# Side-chain swaps in a nanobody against a thioredoxin family protein

The target was a thioredoxin family protein from Mycoplasmatota.

Target sequence: MSTKIKETTKSGIFPAITNDKQALVVFHQKNCGACIMLEPVLEKLVEKKDVVVYKVDIHNDMEYTREVGIQGTPTILVYEFGKLVNTLVGYRSLDQLLKAL

Starting nanobody, numbered sequentially along its chain: QVQLVESGGGLVQAGGSLRLSCAASGFTLSDYAAAWFRRAPGKEREFVAAIIPDGDETFYTDSVKGRFTISRDHAKNTVSLQMNSLRPEDTAVYYCATVRPGESPPYWGQGTRVTVSA

Computed backbone of the complex, before any changes:
């Protein structure tokens, strides 16, 4: 896993995300096929772009998961300097993530 | 209608090889991520290998690296898993899966059984 991709919880994201020009918060869970398929895409993304990825296992932070209203995994929140600017539900290819940034 | 059909499972002795195939219909497989998962008796389904459309880059769980090769054939609309140097711990039902952009569970095949005898 790249040093730009961090498995964490809400307390590891805020307020640190306000210093990130672009960041993703990716909600995932174990045994989620789409989440597993997304992982190599995230690795390629951080190689091409100056973006930080915060991964949150929904079972490790259920309060944050409910606060956001996560209805399925993966769910990708796109932030710019700590402000939410887009939400993507489900698997995305690299091209689709690049267009959403 | 999306369908995935696995084939190629069977009984093989340790050290042997099998090639699994997964035929996709109702969509163009090359535009999607595809993967193989397996479920051994009494265990949860685990990731084995994946291939993503970005240059057909491949990913493997550690226990199969160097022994298994995932590939796809765009003309046949299939994804395959070449399994070499098989071990008894590779015994499982193997499932093909693919995911569309915007989908949260992948589409799953029904599985093909692989038994590796000592």
């Amino acid at each position: 896993m790249s040093t730009k991709i961090k498995e964490t919880t809400k307390s590891g994201i805020f307020p640190a995300i306000t210093n990130d020009k672009q960041a993703l918060v990716v909600f995932h869970q174990k045994n989620c096929g789409a989440c597993i398929m997304l992982e190599p895409v995230l690795e390629k993304l951080v190689e091409k772009k100056d973006v930080v990825v915060y991964k949150v296992d929904i079972h490790n932070d259920m309060e944050y998961t409910r606060e956001v209203g996560i209805q399925g995994t993966p769910t990708i929140l796109v932030y710019e300097f700590g402000k939410l600017v887009n939400t993507l539900v489900g698997y995305r290819s690299l091209d689709q993530l690049l267009k959403a940034l | 209608q999306v369908q995935l059909v696995e084939s190629g499972g069977g009984l093989v002795q340790a050290g042997g090889s099998l090639r699994l195939s997964c035929a996709a219909s109702g969509f163009t497989l090359s535009d999607y991520a595809a993967a193989w998962f397996r479920r051994a008796p009494g265990k949860e389904r685990e990731f084995v290998a994946a291939i993503i459309p970005d240059g057909d880059e491949t990913f493997y769980t550690d226990s199969v690296k160097g022994r298994f090769t995932i590939s796809r054939d765009h003309a046949k609309n299939t994804v395959s898993l070449q399994m070499n140097s098989l071990r008894p711990e590779d015994t499982a039902v193997y499932y093909c899966a693919t995911v569309r952009p915007g989908e949260s569970p992948p589409y799953w095949g029904q599985g093909t059984r692989v038994t590796v005898s000592a």

Every structure and every effect on binding described here was computed, not measured.

## 1. Isoleucine 52 to glutamate

The starting nanobody served as the first reference. Its Ile52, in CDR2, lay against target Pro40 and Lys44. When glutamate took its place, predicted affinity rose sharply.

Glu52 hydrogen-bonded to target Tyr91 and the Leu94 backbone and touched Ser93. Nearby contacts shifted, and binder Glu57 lost its salt bridge to target Lys44. The carboxylate probably satisfied hydrogen-bond donors that a hydrocarbon could not. This design became the reference.

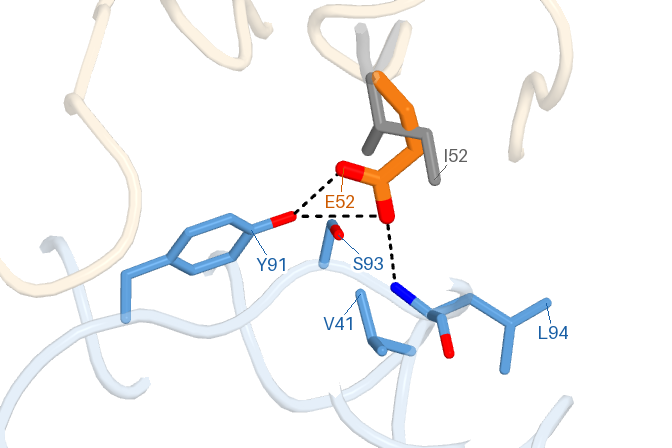
Isoleucine 52 (gray, overlaid on the new pose) to glutamate (orange), with target Val41, Tyr91, Ser93 and Leu94 in blue. Dashes in these pictures mark polar contacts in a single prediction; some don't hold up in repeat predictions, and the text doesn't count them.

## 2. Alanine 34 to methionine

Ala34 in CDR1 only grazed target Met37. The computed effect of methionine here was strongly unfavorable for binding. Met34 made no better contact, although binder Glu57 regained its salt bridge. The contacts did not explain the loss; crowding within the nanobody was one possibility.

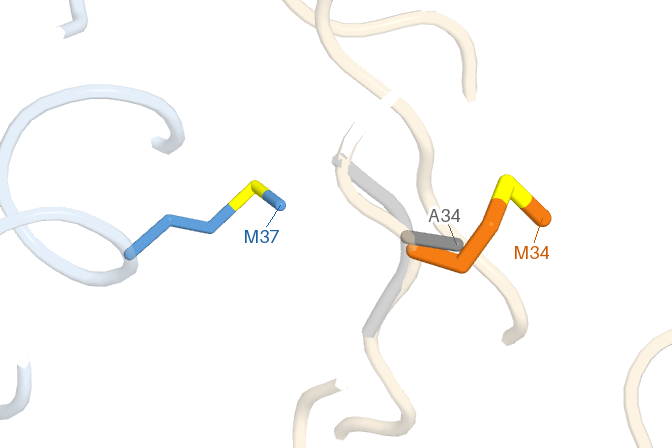
Alanine 34 to methionine, beside target Met37.

## 3. Glutamate 52 to methionine

Binder Glu52 engaged target Tyr91, Ser93 and Leu94. In the methionine mutant, predicted binding was greatly diminished. The complex could not be modelled reliably, so its contacts were unknown, but a thioether was presumably a poor substitute for a hydrogen-bonding carboxylate.

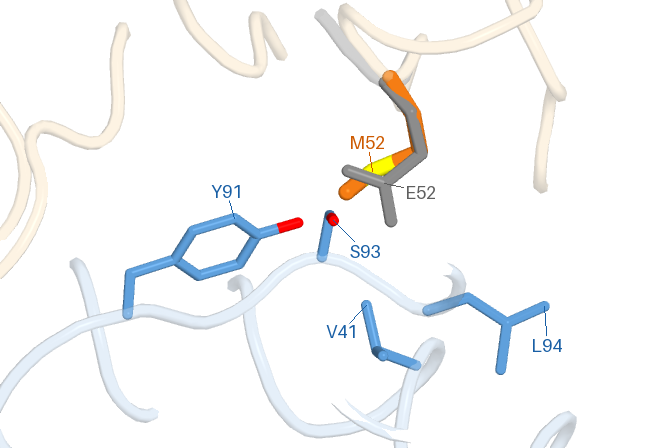
Glutamate 52 to methionine, overlaid on the reference pose, with target Val41, Tyr91, Ser93 and Leu94.

## 4. Proline 53 to leucine

Pro53 in CDR2 lightly brushed target Ser93. With leucine there, the binder was expected to bind less avidly than the reference. Leu53 met Ser93 more fully, but binder Phe59 lost contact with target Val41. Proline's ring may have mattered for shaping the loop beside Glu52.

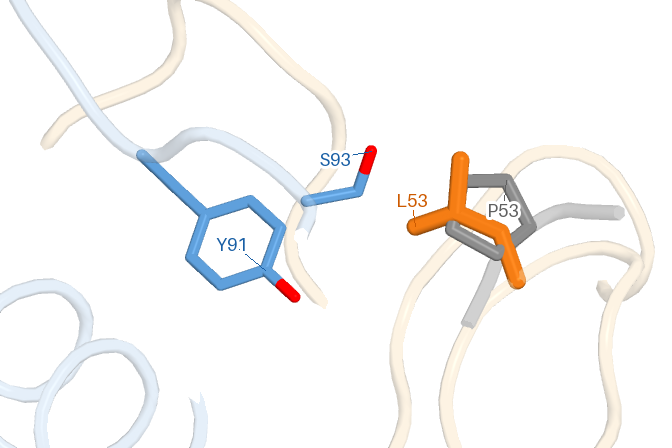
Proline 53 to leucine, near target Tyr91 and Ser93.

## 5. Proline 106 to leucine

Pro106 in CDR3 rested on target Gly33 and Ala34. This swap to leucine greatly improved modelled binding.

Leu106 kept both contacts and reached target Met37, while the salt bridge from binder Glu57 to target Lys44 returned. The longer nonpolar side chain probably covered this hydrophobic stretch of helix more completely. The design, carrying Glu52 and Leu106, became the reference.

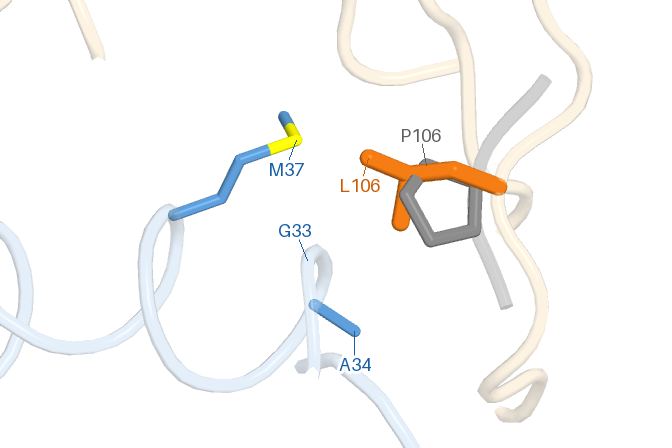
Proline 106 to leucine, with target Gly33, Ala34 and Met37.

## 6. Serine 104 to tyrosine

Ser104 in CDR3 hydrogen-bonded to the backbone of target Thr73. Predicted affinity after the swap stood about level with the reference. Tyr104 spread across target Gly72, Thr73, Val89 and Gly90, perhaps trading the hydrogen bond for packing of similar worth. The reference kept serine.

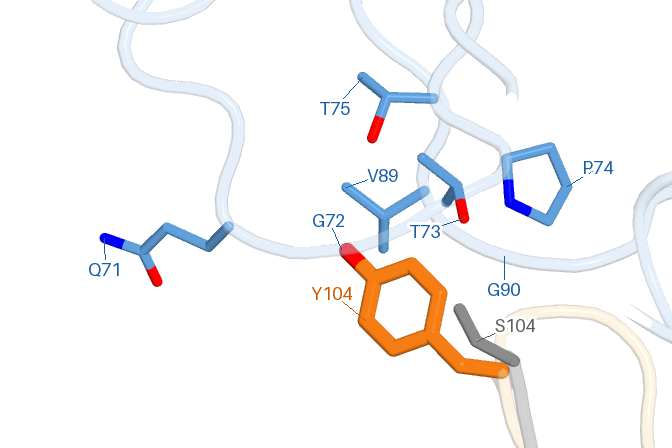
Serine 104 to tyrosine, with target Gln71 through Thr75, Val89 and Gly90.

## 7. Proline 53 to alanine, glutamate 57 to threonine, serine 104 to tyrosine

Binder Pro53 skimmed target Ser93, and binder Ser104 bonded to the target's Thr73 backbone. Glu57 in CDR2 paired with target Lys44 and touched Leu94. When all three swaps went in, predicted affinity roughly held.

Ala53 made no lasting contact, Thr57 scarcely reached Leu94, and Tyr104 again covered the target's loops. Gains and losses may have cancelled. The reference was unchanged.

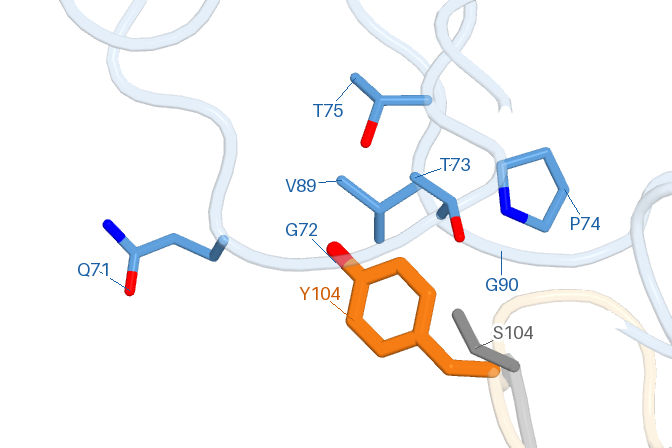
Serine 104 to tyrosine within the combined design, with target Gln71 through Thr75, Val89 and Gly90.

## 8. Glutamate 57 to threonine

Binder Glu57, which touched target Leu94 and formed the salt bridge to Lys44, was now swapped alone. The computed effect was essentially neutral, and the swap was not retained. Thr57 kept only the Leu94 contact. Binder Asp54 no longer lay near the like-charged target Asp95, which may have offset the lost bridge.

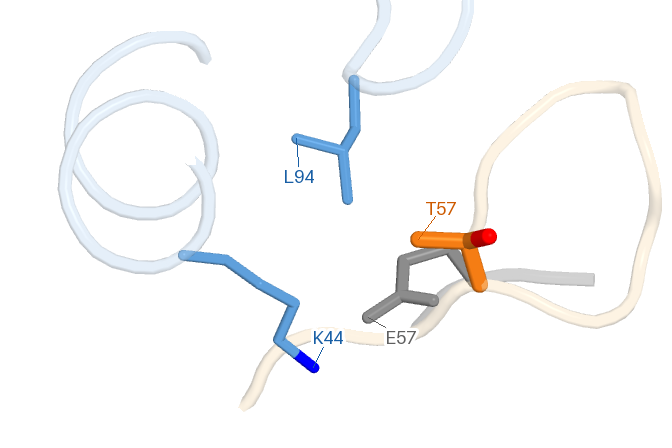
Glutamate 57 to threonine, with target Lys44 and Leu94.

## 9. Glutamate 52 to leucine

In this reference, binder Glu52 touched target Ser93 and hydrogen-bonded to the Leu94 backbone. The leucine mutant showed severely diminished predicted binding.

Leu52 made only glancing contact with target Met37, Val41 and Tyr91, and framework Phe37 and Phe47 lost some packing. Binder Asp54 took over the backbone bond, evidently without compensating. Position 52 appeared to need its own hydrogen-bond acceptor.

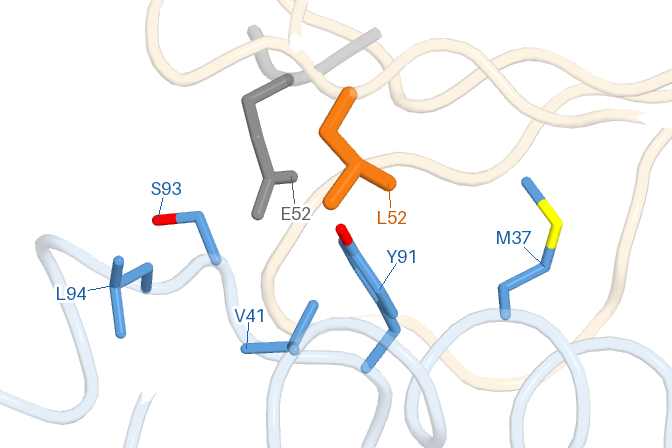
Glutamate 52 to leucine, with target Met37, Val41, Tyr91, Ser93 and Leu94.

## 10. Proline 53 to alanine

Binder Pro53 had only marginal contact with target Ser93. With alanine as the sole swap, the binder was expected to bind less avidly than the reference. Ala53 had no stable partner, and binder Pro101 parted from target Gln96. Since both alanine and leucine fell short, proline's backbone constraint seemed more important than size.

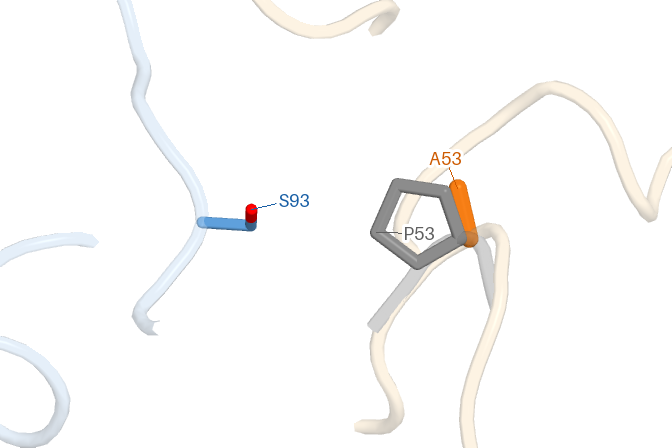
Proline 53 to alanine, beside target Ser93.

## 11. Glutamate 52 to proline, serine 104 to threonine, leucine 106 to isoleucine

Binder Glu52 and Ser104 bonded to the target backbone at Leu94 and Thr73 respectively, while binder Leu106 covered target Gly33, Ala34 and Met37. Together, these swaps greatly worsened modelled binding.

Both hydrogen bonds disappeared. Pro52 merely grazed target Tyr91, Thr104 leaned on Thr73, and Ile106 no longer reached Met37. Losing glutamate was a likely contributor, given designs 3 and 9, but the individual costs could not be separated.

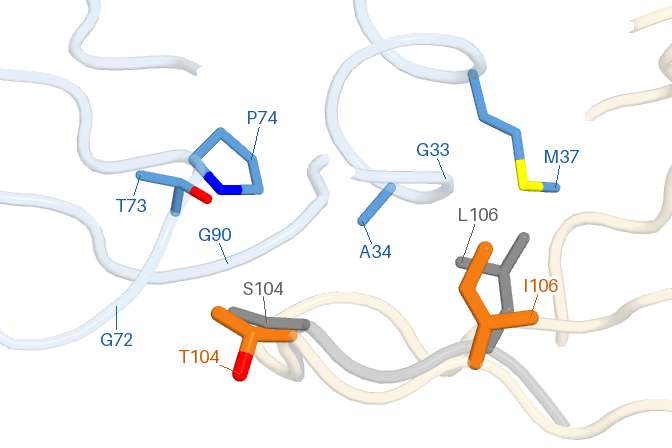
Serine 104 to threonine and leucine 106 to isoleucine, with target residues including Gly33, Ala34, Met37 and Thr73.

## 12. Glutamate 103 to tryptophan

Glu103 in CDR3 shared a backbone-to-backbone hydrogen bond with target Tyr91. Predicted affinity after the swap stood below that of the reference. Trp103 preserved the bond, and its large ring found no additional partner. The contacts left the decline unexplained.

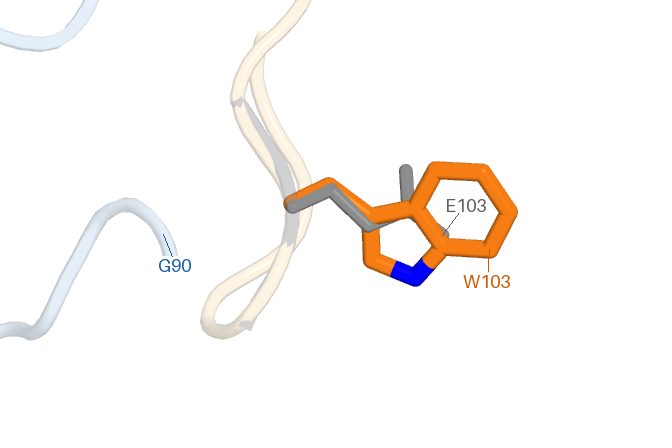
Glutamate 103 to tryptophan, near target Gly90.

## 13. Serine 104 to asparagine

Binder Ser104 was hydrogen-bonded to the target's Thr73 backbone. When asparagine went in, predicted affinity fell. Yet Asn104 touched target Thr73 and bonded to the backbones of both Thr73 and Gly90. Stripping water from the amide may have cost more than the added bonding repaid.

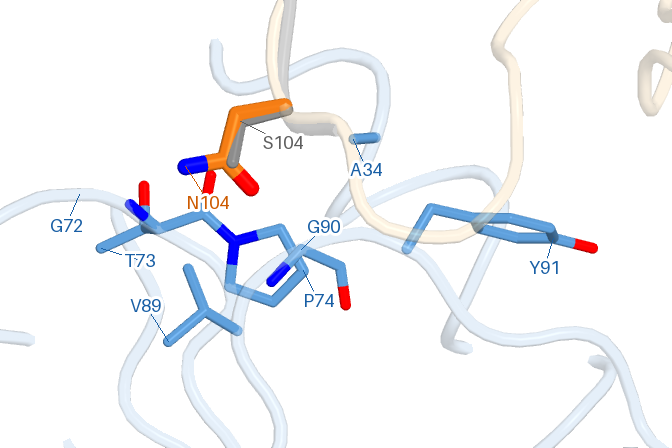
Serine 104 to asparagine, with target residues including Gly72, Thr73, Val89 and Gly90.

## 14. Alanine 33 to threonine

Ala33 in CDR1 sat against target Tyr91. The computed effect of threonine was unfavorable for binding. Thr33 added a hydrogen bond to Tyr91 and contact with target Met37, while binder Pro101 lost target Gln96. The branched side chain may have been too bulky for a snug site, despite its extra contacts.

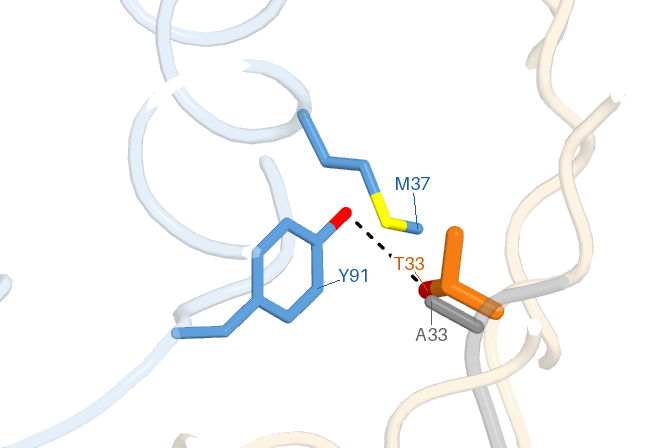
Alanine 33 to threonine, with target Met37 and Tyr91.

## 15. Glutamate 57 to phenylalanine

Binder Glu57 lay against target Leu94 and the oppositely charged Lys44. In the phenylalanine mutant, predicted binding was broadly preserved, and the reference stayed. Phe57 touched target Lys48 and Leu94, and binder Asp54 again sat clear of target Asp95. Tolerance of such different side chains suggested that the salt bridge was dispensable.

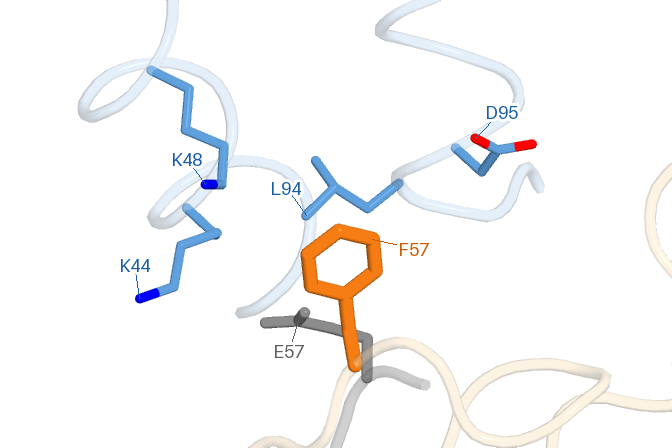
Glutamate 57 to phenylalanine, with target Lys44, Lys48, Leu94 and Asp95.

## 16. Glutamate 57 to threonine, serine 104 to tyrosine, proline 105 to aspartate

Binder Glu57 contacted target Lys44 and Leu94, binder Ser104 bonded to target Thr73, and Pro105 in CDR3 had no lasting target contact. With all three swapped, the binder was expected to bind more avidly than the reference.

Tyr104 covered target Gln71, Gly72, Thr73, Val89 and Gly90. Thr57 just brushed Leu94, Asp105 found no stable partner, and binder Asp54 was no longer near target Asp95. The first two swaps had each been neutral alone and the third was never isolated, so the gain belonged to the combination. This design became the reference.

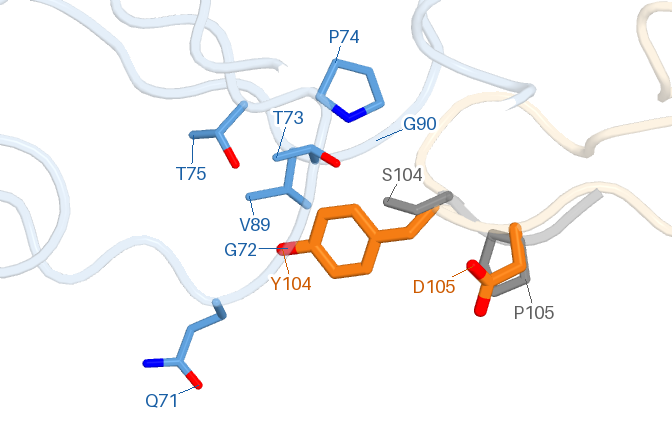
Serine 104 to tyrosine and proline 105 to aspartate, with target Gln71 through Thr75, Val89 and Gly90.

## 17. Glutamate 52 to aspartate, valine 99 to glycine, tyrosine 104 to leucine

Binder Glu52 hydrogen-bonded to target Tyr91 and Leu94. In CDR3, Val99 pressed against target Met37 and Tyr91, and Tyr104 spanned the target surface around Gly72 and Val89. This set of swaps sharply worsened modelled binding.

Asp52 lost glutamate's bonds and sat near the like-charged target Asp95. Gly99 hardly reached valine's partners, and Leu104 retained only Gly72 and Val89. The backbone bonds from binder Gly102 and Glu103 to target Tyr91 also vanished. Shrinking three side chains together probably loosened the interface.

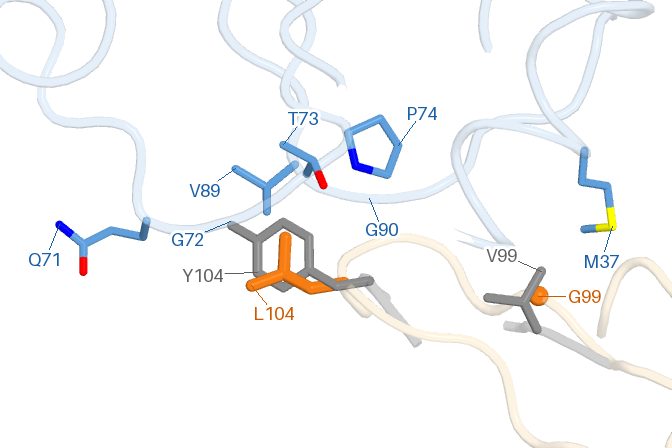
Tyrosine 104 to leucine and valine 99 to glycine, with target Met37, Gln71 through Pro74, Val89 and Gly90.

## 18. Alanine 33 to phenylalanine, valine 99 to phenylalanine, proline 101 to tyrosine

Binder Ala33 and Val99 both touched target Tyr91, with Val99 also meeting target Met37. Pro101 in CDR3 rested on target Gln96. When the three aromatic residues went in, predicted affinity fell steeply. No dependable binding arrangement emerged. The rings may have overfilled the space around Met37 and Tyr91, though no single swap could be blamed.

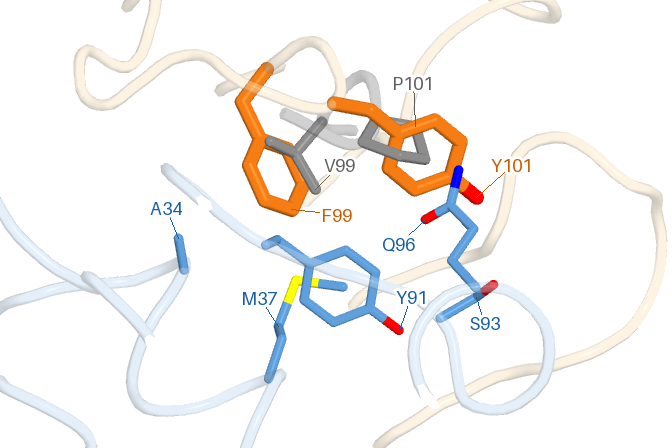
Valine 99 to phenylalanine and proline 101 to tyrosine, with target Ala34, Met37, Tyr91, Ser93 and Gln96.

## What the target asked of a binder

Design 16 was the best overall, carrying Glu52, Thr57, Tyr104, Asp105 and Leu106. Its interface was modelled with confidence, and its predicted binding was far better than that of the starting nanobody.

Final sequence: QVQLVESGGGLVQAGGSLRLSCAASGFTLSDYAAAWFRRAPGKEREFVAAIEPDGDTTFYTDSVKGRFTISRDHAKNTVSLQMNSLRPEDTAVYYCATVRPGEYDLYWGQGTRVTVSA

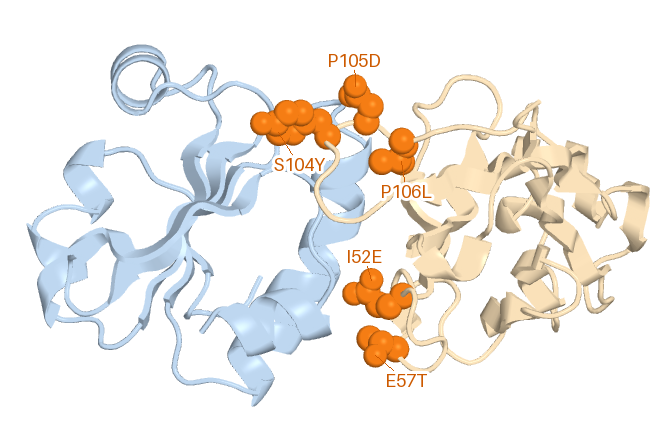
The final complex, with the target pale blue, the binder pale orange and side chains that differ from the start as orange spheres.

The predictions most clearly favored glutamate at binder position 52, able to reach hydrogen-bond donors at target Tyr91 and Leu94, and leucine at 106, covering target Gly33, Ala34 and Met37. Binder Ala33, Ala35 and Val99 supplied compact nonpolar contacts around target Met37 and Tyr91, while the backbone of binder residues 102 and 103 paired with that of Tyr91. Binder Phe37, Phe47 and Phe59, never varied, lined the target helix from Ile36 to Lys44.

The predictions also favored keeping binder Pro53 and Glu103. Position 57 was permissive, and tyrosine at 104 came out ahead only in company with Thr57 and Asp105. They disfavored nonpolar residues at 52, added bulk at 33 or 34, asparagine at 104, and combinations that shrank or enlarged several contacting side chains at once. Extra contacts alone did not ensure better predicted binding.